Fitting a minibinder to a Fic/DOC family protein

The chosen site on this gammaproteobacterial Fic/DOC family protein posed a problem of mixed chemistry. Across its helices and loops, arginines, lysines and acidic residues lay beside aromatic and aliphatic side chains. An 88-residue minibinder had to cover nonpolar surface while accommodating the charges around it. All structures and outcomes described here are unverified predictions, computed rather than measured.

Target sequence: MRDKYGVEQDTYCYSESTVLKNLLNIRNLEELEEAEAEFILTRVQSYEPIFTNFDLNHLKTIHYHLFQDLYSWAGQIRTVDISKGNSRFCTTSRIEPEAEKLLAALNETSLSTMNQDEVASTIAEFYCDLNVVHPFRDGNGRTQRLFFDEFVGNHHYKINWDLVSRDEWVEANIAGFHCDYSLMTHIFARTIYSY

Starting binder sequence: MSLEDFKTDPKDVDFDPDLVDEPSKNKKLFEEVFEELRDELEEIRKGIPDDDFDELEEKIKELVKEYFDGGIPEEDLEKLAKWLRIVV

A model of the two together, with the target as the first chain:
């Protein structure tokens, strides 16, 4: 199976393979995916929200927490350029300044002055723009979902992920990659609720 | 799909262009502009410090406005310039 980011052979993978080097020495992709799912589930269940600055260091902390059993680079920004299909993500030299700028703006955002639709559109734009940055070699989506789940929780909101189908989520992320936030806004308008 | 299913999806299939029959509304525009202006965008990036967002974005906006001969709506210009800044 090809690397899902369309990266040819790189130093993150075993020689002549699309399997990521890992702490379990697994060389078979399906076996790695199964192990990853089991370890991530445990780490997600043990995650204790910190509710502090939602900056790049916090994003790295979440990635480390989720992936620490699997990858030696857990919590570390990637050192190779990556793409998905014909669409490239942020160039490695710009990841830190772009992520720091985006997340500084996020931390200055006051959701308490917004109605439901404003919250939804605000979260959708930040979520999709961070996805263009894509700071890690892998695990960006799961890290990002947990990060924003915690962020809205800090503002007394929750996201009801049970209301989102996989196909709808994928379609919204594809559109949002090119700054068409309408599908993601629709999702968050329906799923974000105050408690 | 539960929160646990979202958090533990081993593929992280947040974005896969092969999963959708039709491209996003902006995909063709953004990718064509990037391909057409790649060399010029690279020269702008190399000439401006990575953390000088104002100058970088200003130069990118000037380039895009010239490419469209001023015929691009301001909202589209803002989104496209931001996207180009991130991916260049």
């Amino acid at each position: 199976m090809r690397d899902k980011y369309g990266v040819e052979q790189d130093t993150y993978c075993y020689s002549e393979s699309t399997v990521l080097k890992n702490l379990l020495n697994i060389r078979n992709l399906e076996e790695l995916e199964e192990a990853e799912a089991e370890f991530i589930l445990t780490r997600v269940q043990s995650y204790e929200p910190i509710f502090t600055n939602f900056d790049l260091n916090h994003l790295k902390t979440i990635h480390y927490h989720l992936f620490q059993d699997l990858y030696s680079w857990a919590g570390q920004i990637r050192t190779v350029d990556i793409s998905k299909g014909n669409s490239r993500f942020c160039t490695t030299s710009r990841i830190e300044p772009e992520a720091e700028k985006l997340l500084a703006a996020l931390n200055e955002t006051s959701l308490s002055t917004m109605n439901q639709d404003e919250v939804a559109s605000t979260i959708a734009e930040f979520y999709c723009d961070l996805n263009v940055v894509h700071p890690f070699r892998d695990g960006n989506g799961r890290t990002q979902r947990l990060f924003f789940d915690e962020f809205v929780g800090n503002h007394h909101y929750k996201i009801n992920w049970d209301l989102v189908s996989r196909d709808e989520w994928v379609e919204a992320n594809i559109a949002g990659f090119h700054c068409d936030y309408s599908l993601m806004t629709h999702i968050f308008a329906r799923t974000i609720y105050s408690y | 799909m539960s929160l646990e299913d979202f958090k533990t999806d081993p593929k992280d299939v947040d974005f896969d262009p092969d999963l959708v029959d039709e491209p996003s509304k902006n995909k063709k525009l953004f990718e064509e502009v990037f391909e057409e202006l790649r060399d010029e965008l690279e020269e702008i990036r190399k000439g401006i410090p990575d953390d000088d967002f104002d100058e970088l974005e200003e130069k990118i906006k000037e380039l895009v406005k010239e490419y469209f001969d001023g015929g691009i709506p301001e909202e589209d210009l803002e989104k496209l310039a931001k996207w180009l800044r991130i991916v260049v």

Every substitution was made in the binder, and each variant was built from, and compared with, the best design so far.

1. Glu4Ala with Val87Arg: probably a worse binder. Position 4, in helix 1, lost only marginal contact with the target's Leu41 and Gln45. In helix 4, Val87 had hydrogen-bonded through its backbone to target Arg88; Arg87 bonded to that residue's backbone and to Thr91. Placing one arginine near another may have been costly, although neither substitution was tested alone. Both were dropped.

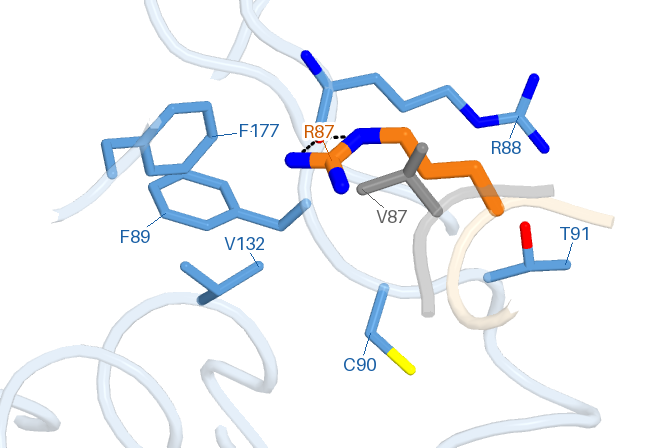
Val87Arg near target Arg88 and Thr91, with the old side chain gray, the new one orange and target residues blue. Here and below, any dashes link polar atoms that lie close in one sampled model; the discussion ignores those that don't recur across predictions.

2. The Phe6Trp, Lys27Ser, Phe53Thr variant was predicted to perform better and became the best design so far. In helix 1, Phe6 had rested against the target's Arg145 and Trp161, whereas the larger Trp6 lay against Arg145 and Trp169. Ser27, in helix 2, still touched target His178. In helix 3, Thr53 gave up contact with target Pro97 and Glu98 but hydrogen-bonded to Arg94, while binder Asp54 gained a salt bridge to target Lys101. Either aromatic packing or the new polar bonds could have helped.

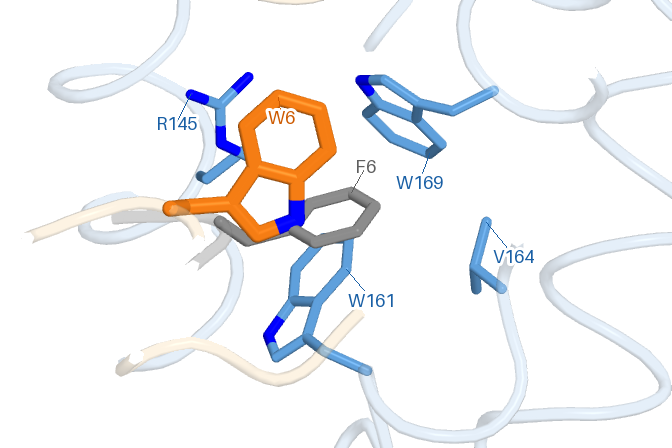
Phe6Trp among target Arg145, Trp161, Val164 and Trp169.

3. With Thr8Val, Leu19Lys and Val87Asn, the modelled complex seemed far more loosely bound, and all were discarded. Position 8 lost the target's Leu41, loop position 19 lost Val170, and Asn87 only grazed the stretch from Arg88 to Thr91. Lysine is a poor partner for valine, but the binder also shifted as a whole, obscuring the cause.

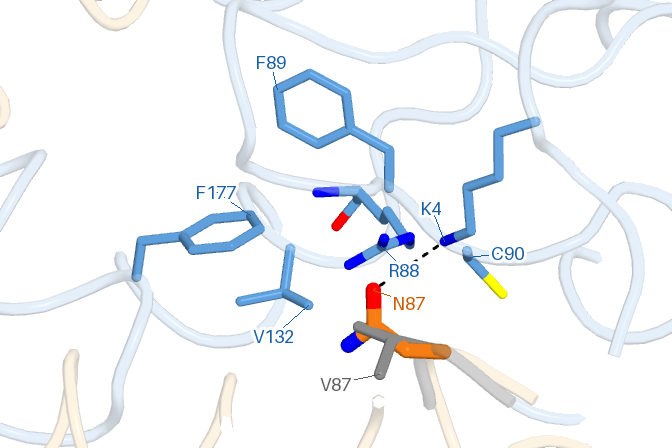
Val87Asn near target Arg88, Phe89, Cys90 and Val132.

4. Met1Ser, Pro10Asp and Asn26Lys together were probably neutral and were not kept. The binder's N-terminus lost its backbone hydrogen bond to target Asp162, and loop position 10 left Glu33. In helix 2, Lys26 bonded to the backbone of target Cys179, where Asn26 had bonded to that of His178. The lost contacts were apparently minor or compensated.

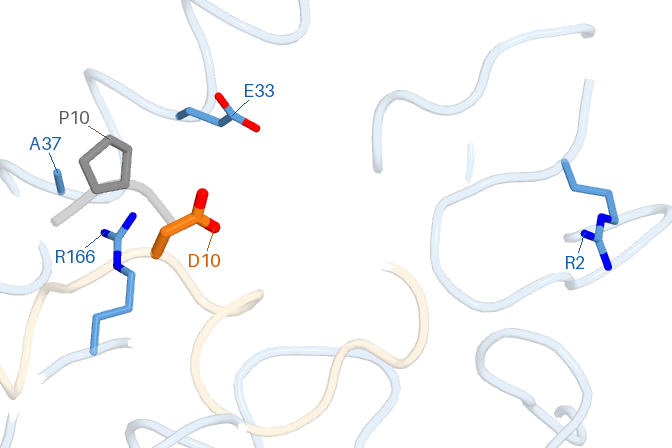
Pro10Asp near target Glu33, Ala37 and Arg166.

5. The Trp6Tyr, Lys7Trp form was predicted to perform on a par with the best design so far, which stayed. Tyr6 retained the target's Arg145 and Trp169 and added Trp161 and Val164. Lys7 had leaned on target Val44; Trp7 also covered Arg142, Arg145 and Leu146. Broader contact did not bring a predicted gain.

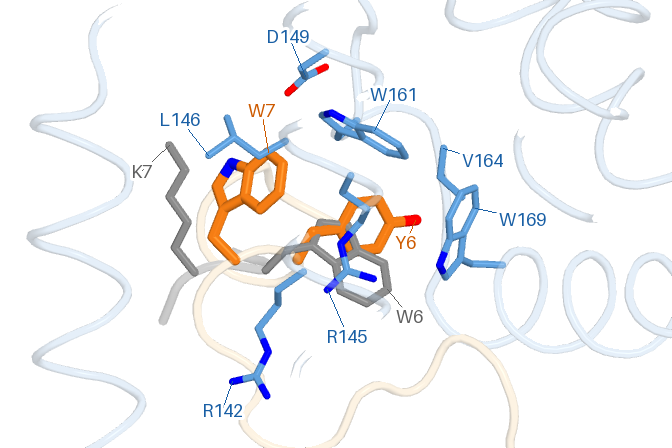
Trp6Tyr and Lys7Trp near target Arg142, Arg145, Leu146, Trp161 and Trp169.

6. With Lys7Glu and Phe15Leu, the complex seemed just as tightly bound in the model, and neither was adopted. Glu7 left the target's Val44 and only brushed Arg142. In the long loop, Leu15 exchanged phenylalanine's contacts with target Lys84 for Ile174 and Phe177, nonpolar partners that plausibly suited it.

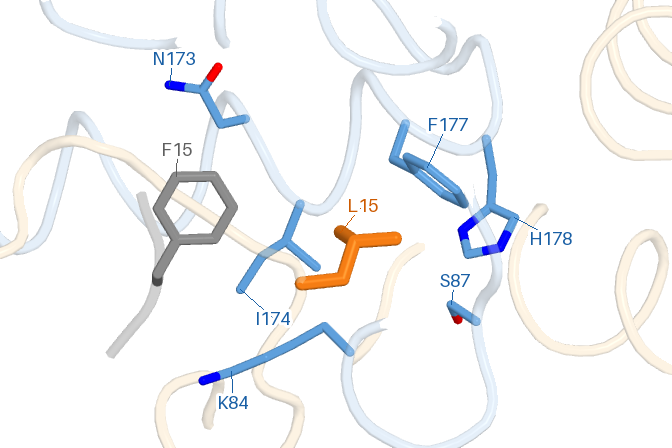
Phe15Leu, with the old binder laid onto the new pose, near target Lys84, Ile174 and Phe177.

7. Met1Leu with Lys11Leu: probably a neutral change, so it was set aside. Leu1 lost the backbone bond to target Asp162, and loop position 11 lost a faint contact with Arg166. Neither leucine found a firm partner for its nonpolar side chain.

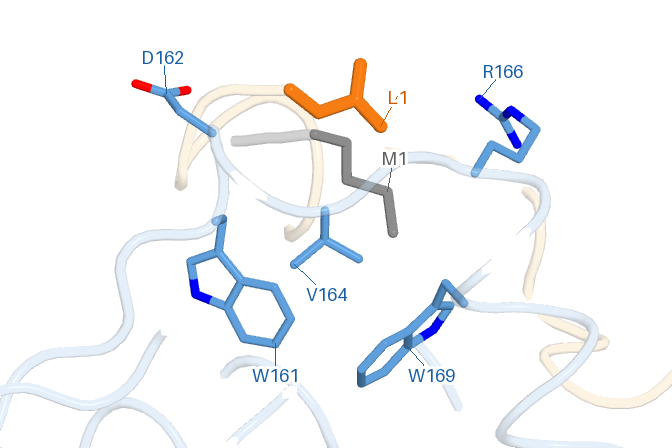
Met1Leu near target Trp161, Asp162, Val164 and Arg166.

8. The Asp14Phe, Asp50Ser, Trp83Leu variant performed far worse in the prediction and was rejected. In the long loop, Asp14 had formed a salt bridge with the target's Arg145 and a hydrogen bond with Trp169; phenylalanine could make neither. Ser50 kept only a backbone bond to target Arg94. In helix 4, Trp83 had nestled against target Val132, Phe177, His178 and Cys179, whereas the smaller leucine scarcely reached Phe177. The binder shifted, suggesting that at least one of these residues had anchored it.

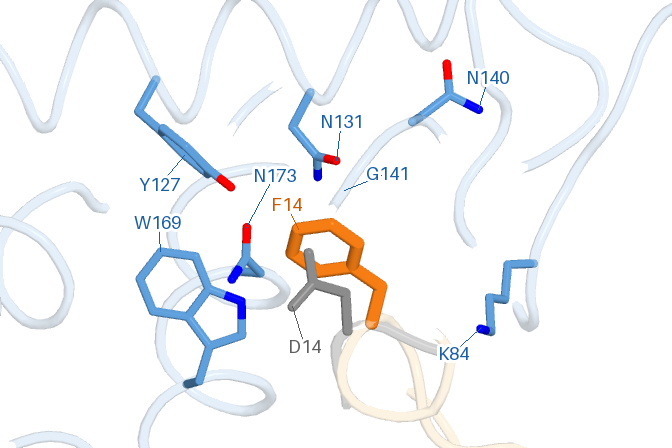
Asp14Phe near target Tyr127, Asn131, Trp169 and Asn173.

9. With Trp6Phe, Lys7Leu and Ser27Lys, predicted binding seemed just as tight, and the best design so far was unchanged. Phe6 contacted the target's Arg145, Trp161, Val164 and Trp169, Leu7 added Arg142 to Val44, and Lys27 stayed against His178. Since positions 6 and 27 had reverted to their starting residues, gains and losses may have cancelled.

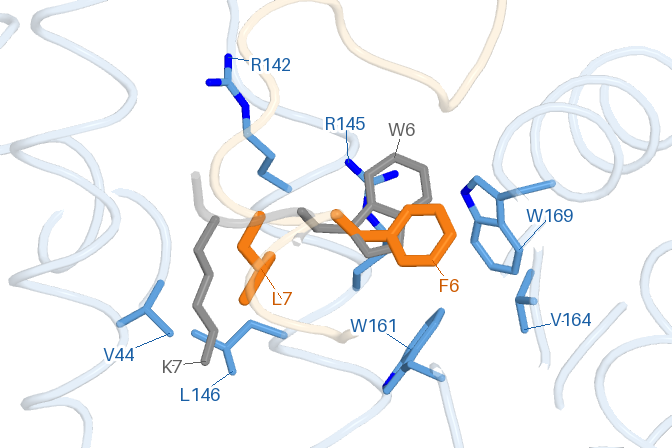
Trp6Phe and Lys7Leu near target Val44, Arg142, Arg145, Trp161 and Trp169.

10. Arg38Ala with Lys82Tyr: likely a weaker binder, and not carried forward. Ala38, in helix 2, removed a positive charge from beside target Arg88, which should ease repulsion. However, Lys82 in helix 4 had formed salt bridges with the target's Glu125 and Asp129 and hydrogen-bonded to Tyr181, while uncharged Tyr82 engaged only Asp129. Losing the cation at this acidic patch was the likelier cause.

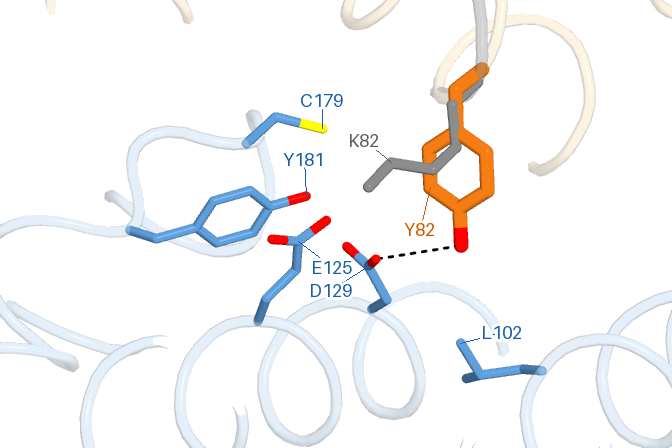
Lys82Tyr near target Glu125, Asp129 and Tyr181.

11. The Lys7Leu, Ser27Ala form was predicted to perform better and became the best design so far. Leu7 extended from the target's Val44 to Arg142, Arg145 and Leu146, while Ala27 maintained contact with His178. Binder Asp12 also switched its salt bridge from target Arg145 to Lys84. Leucine plausibly suited the nonpolar residues and arginine stems, but it had brought no net gain in variant 9, so the benefit may have depended on positions 6 and 27.

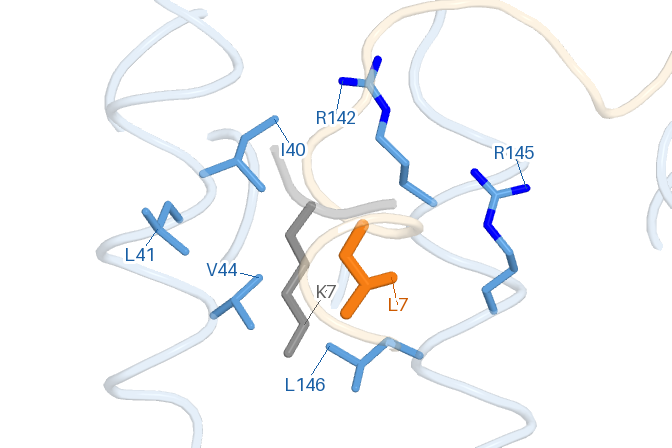
Lys7Leu among target Val44, Arg142, Arg145 and Leu146.

12. With Val13Gln and Val20Thr, the complex seemed as tightly bound as before in the model, and both loop valines were retained. Val13 had lain against the target's Arg166, Trp169 and Val170, whereas Gln13 made only glancing contacts. Thr20, similar in shape to valine, kept target Ile174. The contacts did not explain why the loss at position 13 cost so little.

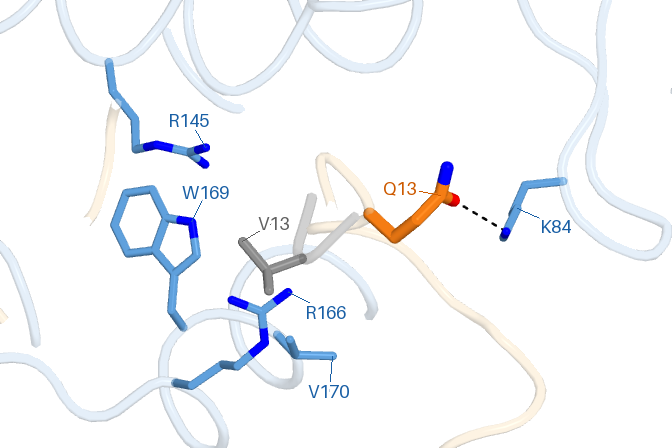
Val13Gln near target Lys84, Arg166, Trp169 and Val170.

13. Glu4Tyr with Asp16Val: probably neutral, and not adopted. The ring of Tyr4 spread from the target's Leu41 to Val44 and Gln45, but loop position 16 lost Lys84. Binder Asp14 also lost hydrogen bonds to target Tyr127 and Trp169, perhaps offsetting the added packing.

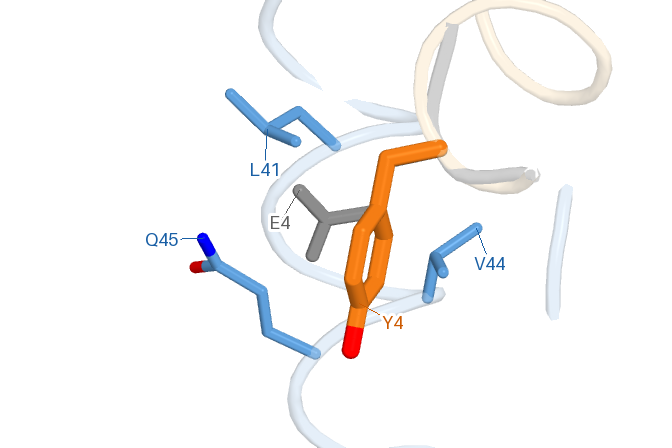
Glu4Tyr beside target Leu41, Val44 and Gln45.

14. The Glu31Lys, Val87Asn variant was predicted to perform worse and was dropped. In helix 2, Glu31 had hydrogen-bonded to the target's Ser87 and His178; lysine, unable to accept such bonds, merely skimmed Asn86. Asn87 preserved the backbone bond to target Arg88 but lost valine's packing against it. Either loss could have been responsible.

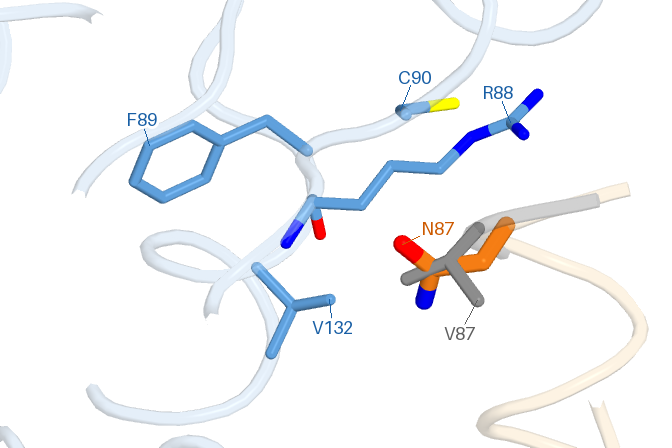
Val87Asn beside target Arg88, Phe89, Cys90 and Val132.

15. With Phe15Tyr and Phe34Glu, modelled binding seemed equally tight, and neither was kept. Tyr15 held phenylalanine's contacts and added a hydrogen bond to target Ser87. In helix 2, Glu34 replaced packing against target Arg88 with a salt bridge. New polar bonds must repay the cost of shedding water, which may explain the even outcome.

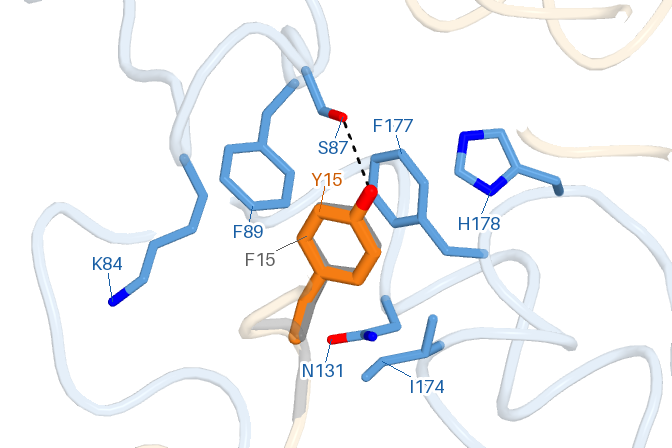
Phe15Tyr among target Lys84, Ser87, Phe89, Ile174 and Phe177.

16. Asp54Ala with Lys79Ser: probably a neutral change, and not retained. Ala54 lost the salt bridge to target Lys101. In helix 4, the short Ser79 gave up lysine's hydrogen bond to the backbone of target Cys179 and its contact with Tyr181. These interactions apparently contributed little.

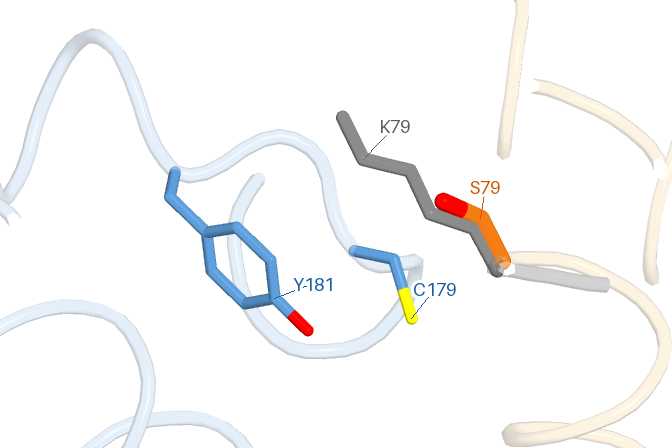
Lys79Ser near target Cys179 and Tyr181.

17. The Met1Leu, Arg45Lys form was predicted to match the best design so far, which stood. Leu1 this time preserved the backbone bond to target Asp162. In helix 2, Lys45 stayed against target Arg94 and gained a hydrogen bond to Ser93 as binder Asp50 lost its own, suggesting an even trade.

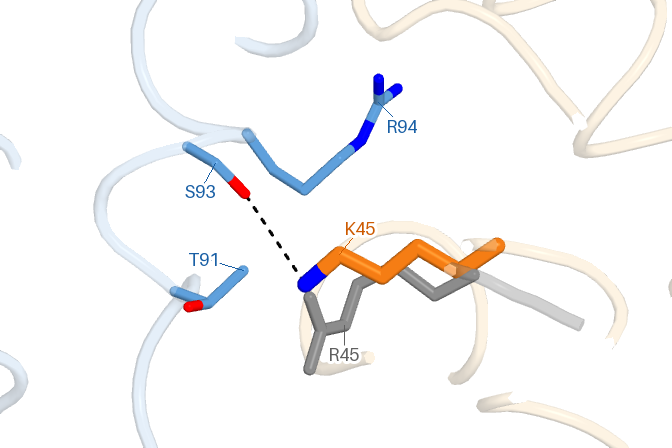
Arg45Lys near target Thr91, Ser93 and Arg94.

The best design overall was variant 11, which differed from the start by Phe6Trp, Lys7Leu, Lys27Ala and Phe53Thr. It was predicted to be a far better binder than the start, with a confidently modelled interface.

Final binder sequence: MSLEDWLTDPKDVDFDPDLVDEPSKNAKLFEEVFEELRDELEEIRKGIPDDDTDELEEKIKELVKEYFDGGIPEEDLEKLAKWLRIVV

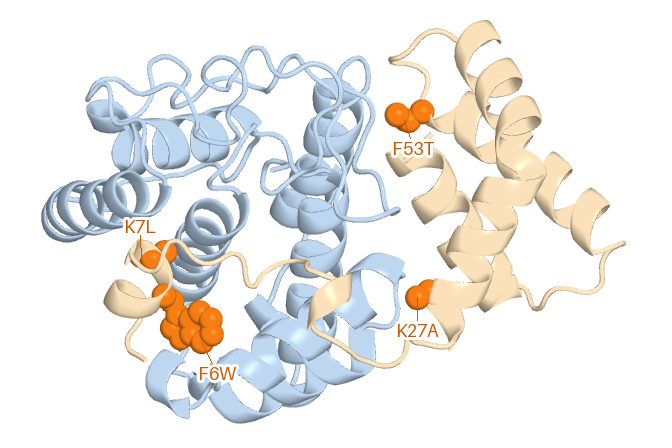
The final complex, with the target pale blue, the binder pale orange and side chains that differ from the start as orange spheres.

Because substitutions came in groups, the preferences of individual positions remained inferences. In helix 1, the predictions favored an aromatic residue at binder position 6, against target Arg145, Trp161 and Trp169, and leucine at 7, against Val44 and Leu146. These worked best alongside a small residue at 27, facing target His178, and threonine at 53, beside Lys101.

The predictions also favored conserving the binder's likely anchors: acidic Asp14 at target Arg145, the hydrogen-bond acceptor Glu31 at Ser87 and His178, cationic Lys82 at Glu125 and Asp129, and bulky Trp83 against Val132 and Phe177. Every variant that replaced binder Val87 with a polar or charged residue was predicted to be worse, and those altering Thr8, Leu19 or Asp50 far worse. Binder positions 1, 13, 15, 34, 54 and 79 appeared more tolerant. Above all, the predictions argued against removing a well-paired charge or shrinking Trp83, and extra contacts alone were no assurance of improvement.